User: What chemical problem does this site on a bacterial MaoC-like domain-containing protein pose for an antibody Fv?

The target sequence is MSIKISEYCIEDLYDGLSRRFEFVVTDQMMKNFSNISGDFNPLHINNEYAKLKGFDGVVVYGGLLISQISQIIGMHLPGDNSLWNGLSVNFIKPLMVGQKAIIEAIVVHVSKATSSFKLNIKILHNNVIILKGSAEVVIL

The starting heavy and light sequences are VH: QVQLQQPGAELVKPGASVKLSCKASGYTFTRYHMNWVKQRPGQGLEWIGNIFPKKGKTHYNEKFKNKATLTVDTSSSTAYMQLSSLTSDDSAVYYCANLRLPFPYWGQGTLVTVSA VL: DIVMTQAAPSVPVTPGESVSISCRSSKSLDDDKDFIRLYWFLQRPGQSPQLLIYRVSKRASGVPDRFSGSGSGTAFTLRISRVEAEDVGVYYCLQAYSDDLTFGAGTKLELK

Expert: The site spans strands, helices and loops, mixing acidic and basic side chains with small polar and hydrophobic ones. A binder must fit this uneven surface and compensate for the water it strips from polar groups. All structures and binding effects here come from a model, with nothing measured. Numbering runs sequentially along each chain.

User: The first trial combines heavy L101P and light R37Q. What happens?

Expert: The pair is predicted to weaken binding. Heavy proline still lies against target T114 but, lacking an amide hydrogen, loses leucine's backbone hydrogen bond to it. Light glutamine keeps contact with target S111 while giving up arginine's hydrogen bond to H109 and salt bridge to E136. Either replacement could be responsible.

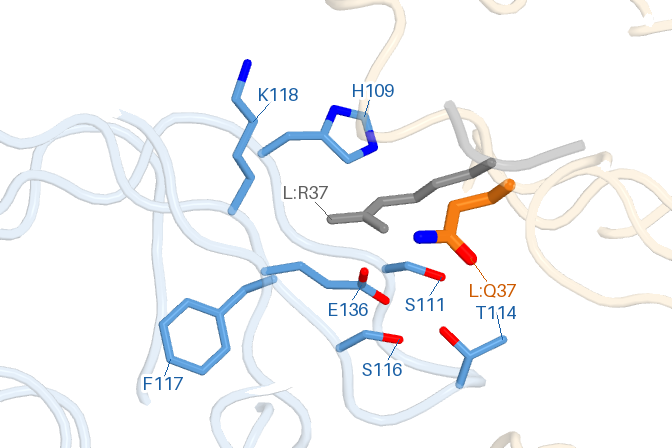
Light R37Q near target H109, S111 and E136, with the old side chain gray, the new one orange and target residues blue. Here and below, any dashes link polar atoms that lie close in one sampled model; only those that persist from model to model count as bonds in the text.

User: What about heavy N50S?

Expert: Predicted affinity is lower. The asparagine only grazes target A113, and the shorter serine makes no lasting contact. So small a difference does not explain the result.

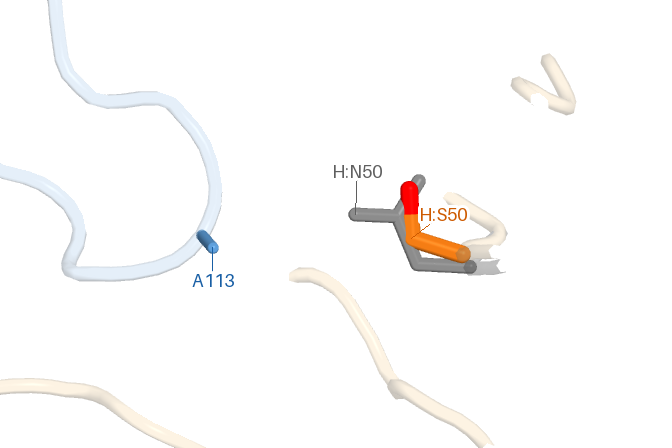
Heavy N50S beside target A113.

User: And light D32G with light F35Q?

Expert: They are disfavored by the calculation. Glycine removes the salt bridge to target K118. The phenylalanine lies across target G86, L87, K118, S134, A135 and E136, whereas glutamine packs only against E136. Losing that broad nonpolar cover may matter, though the two effects are not separated.

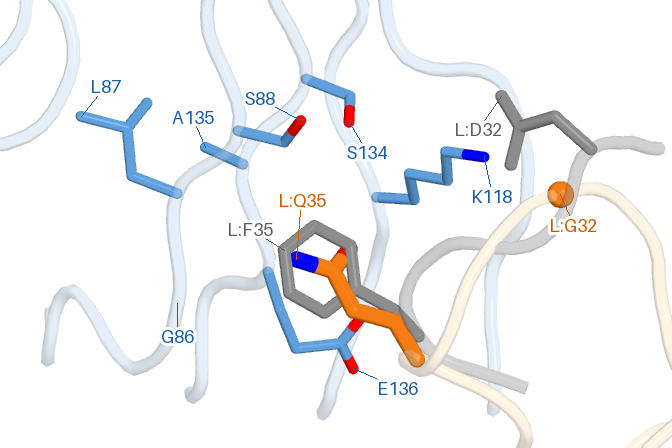
Light F35Q and D32G with target G86, L87, K118 and E136.

User: How does light D34Q fare?

Expert: Predicted binding is essentially unchanged. Glutamine keeps the hydrogen bond to target S88 and the backbone bond to K118, losing the one to S134. The charge here seems dispensable, and the starting design remains the parent sequence.

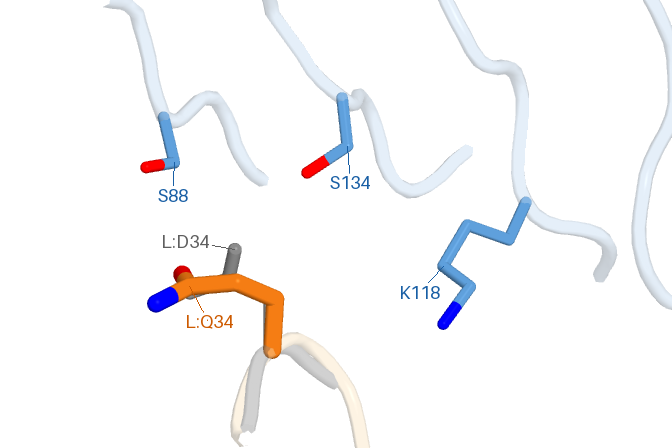
Light D34Q among target S88, K118 and S134.

User: Next come light K33N and light R37I.

Expert: Together they are predicted to strengthen binding, and both enter the parent sequence. Light position 33 has no stable target contact before or after. Isoleucine exchanges arginine's links to target H109, S111 and E136 for packing against T114. Light F35 shifts from target G86 and L87 toward H109 and S111, while light D34 trades its hydrogen bond to target S88 for a salt bridge to K118. A compact hydrophobic side chain may suit the methyl group of T114, but neither replacement can be credited alone.

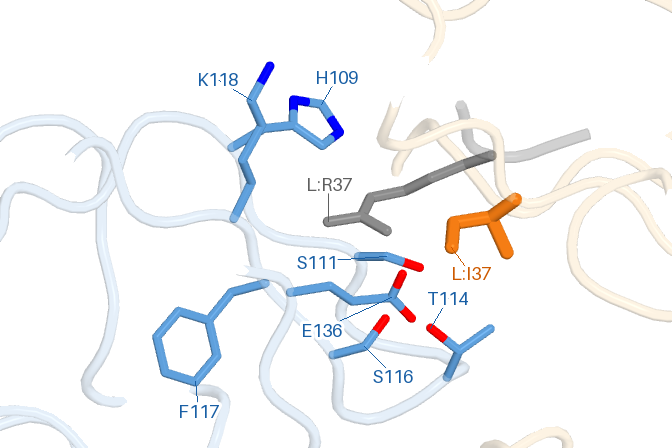
Light R37I with target H109, S111, T114 and E136.

User: What do light Y97F and light D99Y do?

Expert: Predicted binding is reduced. Phenylalanine preserves the packing and backbone hydrogen bond with target H109. The new tyrosine rests against target K112, which aspartate hardly reaches, and light F35 loses contact with target S111. Removing a negative charge near a lysine might be costly, but the contacts give no clear cause.

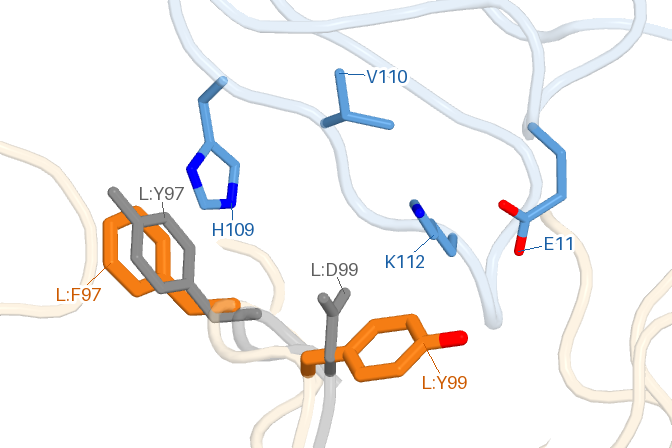
Light Y97F and D99Y near target H109 and K112.

User: And light R55K?

Expert: Predicted affinity stays about level, and the parent sequence keeps arginine. Lysine retains both the packing and the salt bridge with target E136, suggesting that either positive side chain can serve.

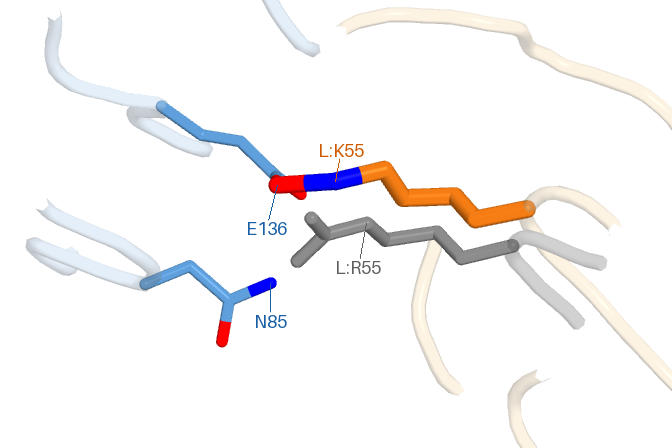
Light R55K near target N85 and E136.

User: How about heavy R100S?

Expert: The calculation shows no real preference, so arginine stays. It merely brushes target A113, T114, S115 and L140. Serine packs against T114 and forms a backbone hydrogen bond with A113, without evident benefit.

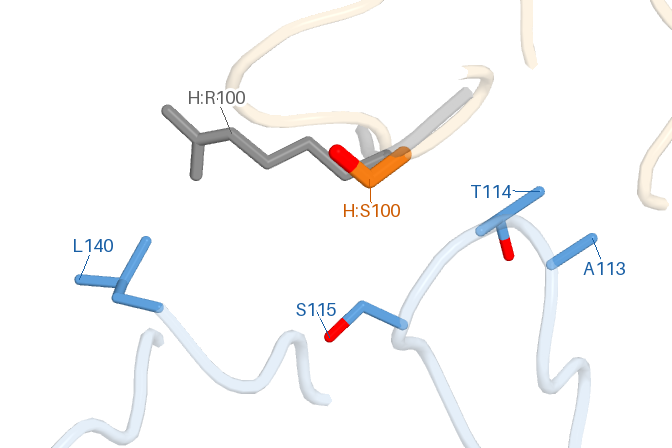
Heavy R100S with target A113, T114, S115 and L140.

User: What follows from heavy Y32H?

Expert: It is predicted to stabilize the complex and joins the parent sequence. Tyrosine packs against target S115 and L140 and hydrogen bonds to the L140 backbone. Histidine keeps the L140 packing but hydrogen bonds to S115 instead, so its smaller ring probably places a polar group well for that serine. The gain comes despite light D34 losing its salt bridge to target K118 and light F35 its contact with target S111.

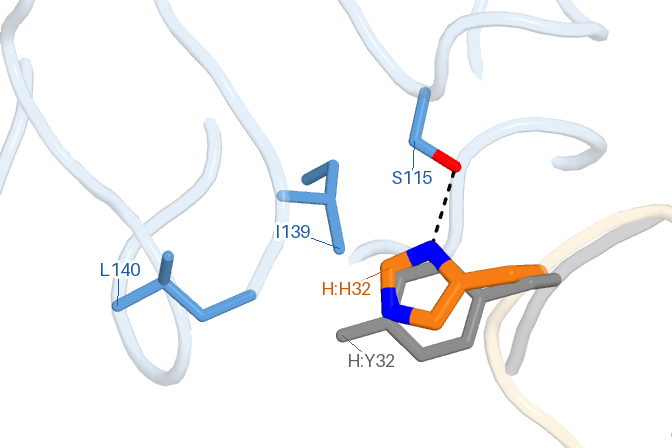
Heavy Y32H beside target S115 and L140.

User: The next trial combines heavy N50D, light D30N and light F35L.

Expert: Predicted affinity falls. Heavy position 50 loses its faint contact with target A113, and neutralizing light D30 removes a salt bridge to target K118. Leucine keeps phenylalanine's packing against target F117, K118 and E136, but not against S116 or H109, although it gains a backbone hydrogen bond to H109. A new salt bridge from light D99 to target K112 does not rescue the combination, and no single cause stands out.

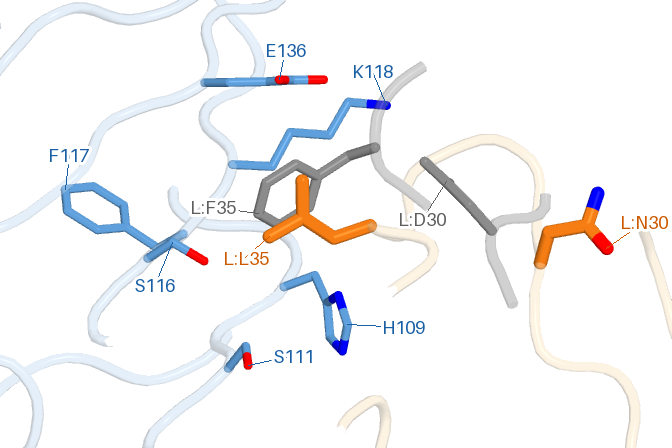
Light F35L and D30N with target H109, S116, F117 and K118.

User: What about light F35N with light I37V?

Expert: This pair is predicted to destabilize the complex. Valine touches target T114 as isoleucine does. Asparagine hydrogen bonds to target H109 and packs against it and K118, but leaves S116, F117 and E136. Light R55 gains a hydrogen bond to target S116, and light K58 a salt bridge to target E136. These polar links may be poor substitutes for a broad ring, though valine could also contribute.

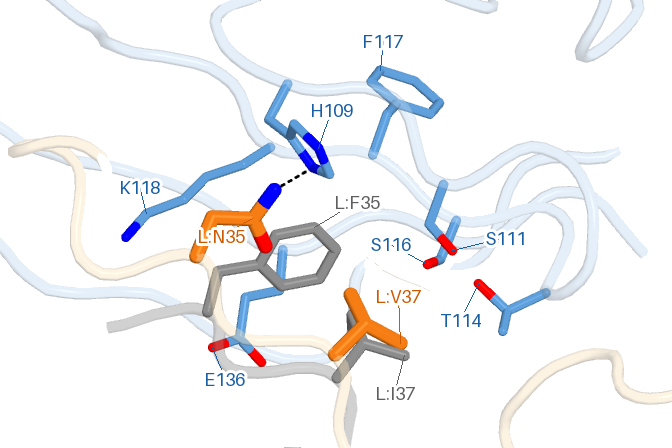
Light F35N and I37V near target H109, T114, F117 and E136.

User: And heavy P102Q with light D32G and light D34G?

Expert: Predicted binding is improved, and all three pass into the parent sequence. Heavy glutamine just reaches target N85, where proline has no steady contact. Light G32 gives up the salt bridge to target K118, and light position 34 remains marginal. Meanwhile, heavy L101 gains packing against target S116 and V138. Removing the neighboring proline may let that leucine settle, but the glycines could matter too. Light D32G also appears in a disfavored pair, so its own effect is unresolved.

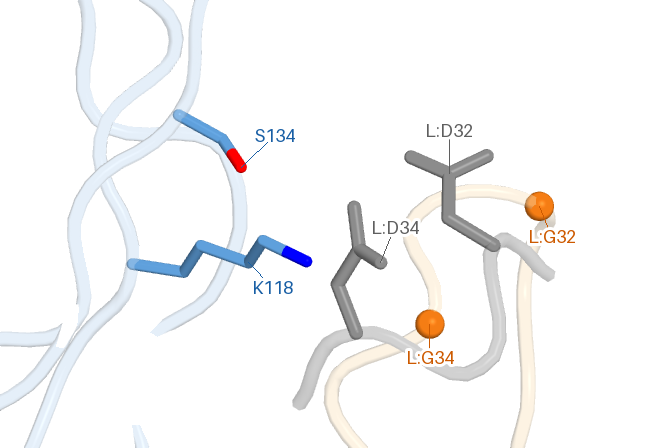
Light D34G and D32G near target K118 and S134.

User: How do light R55L and light L101H fare?

Expert: Predicted affinity is far lower. Leucine at light position 55 loses the salt bridge to target E136 and scarcely touches it. Histidine at light position 101 still packs against target A113, but puts a polar ring beside a methyl group. Since lysine is tolerated at 55, the lost charge is a plausible cause, though histidine may share the blame.

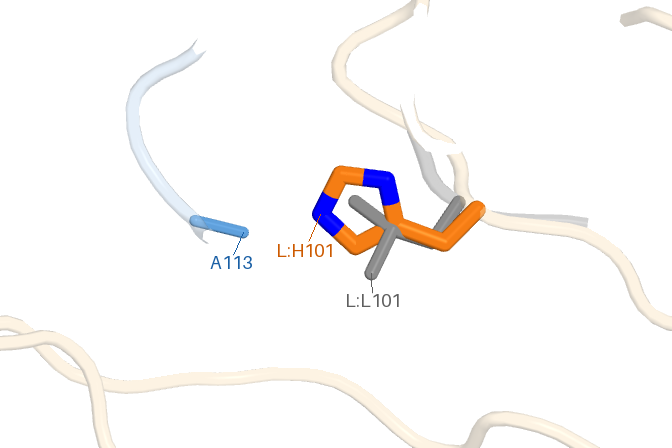
Light L101H beside target A113.

User: And light Y97Q?

Expert: Predicted binding hardly moves, so tyrosine stays. Glutamine keeps the packing and backbone hydrogen bond with target H109 and adds a side-chain hydrogen bond, while light N33 gains contact with target K118. An aromatic ring seems unnecessary here.

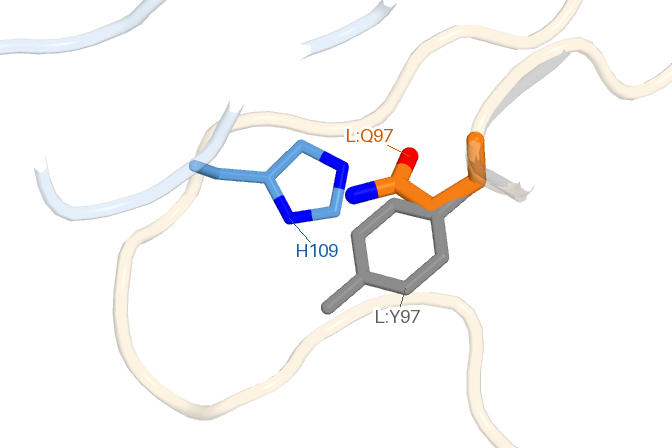
Light Y97Q beside target H109.

User: Which design is best overall, and what does this target want?

Expert: The best carries heavy Y32H and P102Q with light D32G, K33N, D34G and R37I. Its predicted binding is far stronger than the starting design's, and the modelled interface is confident.

Its sequences are VH: QVQLQQPGAELVKPGASVKLSCKASGYTFTRHHMNWVKQRPGQGLEWIGNIFPKKGKTHYNEKFKNKATLTVDTSSSTAYMQLSSLTSDDSAVYYCANLRLQFPYWGQGTLVTVSA VL: DIVMTQAAPSVPVTPGESVSISCRSSKSLDDGNGFIILYWFLQRPGQSPQLLIYRVSKRASGVPDRFSGSGSGTAFTLRISRVEAEDVGVYYCLQAYSDDLTFGAGTKLELK

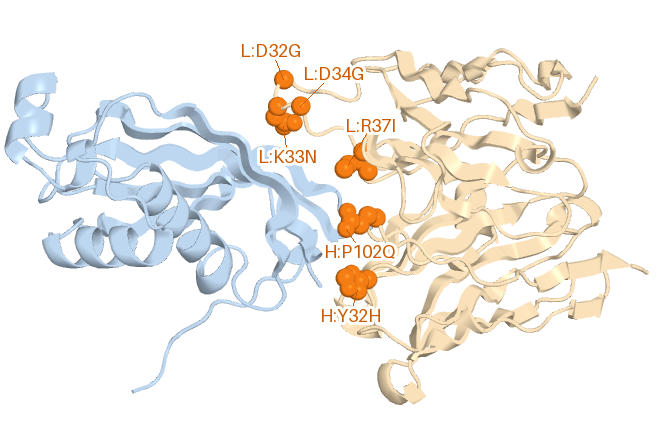
The final complex, with the target pale blue, the binder pale orange and side chains that differ from the start as orange spheres.

The predictions favor histidine at heavy 32 for target S115 and L140. From combined replacements, they also point to phenylalanine at light 35 across target H109 and S116 to K118, a positive side chain at light 55 for target E136, and leucines at heavy 101 for target T114, S116 and V138 and at light 101 for target A113. Isoleucine at light 37 belongs to a favored pair, while light 34, light 97 and heavy 100 tolerate change.

Heavy H33, F52, K55 and K57 engage the target's C9 to D12 patch, and heavy R31 and light A96 bond to target L140 and S111, but none of these is varied. The predictions argue against shrinking light F35, removing the positive charge at light 55, placing proline at heavy 101 or replacing heavy N50, although only heavy N50S is disfavored in isolation.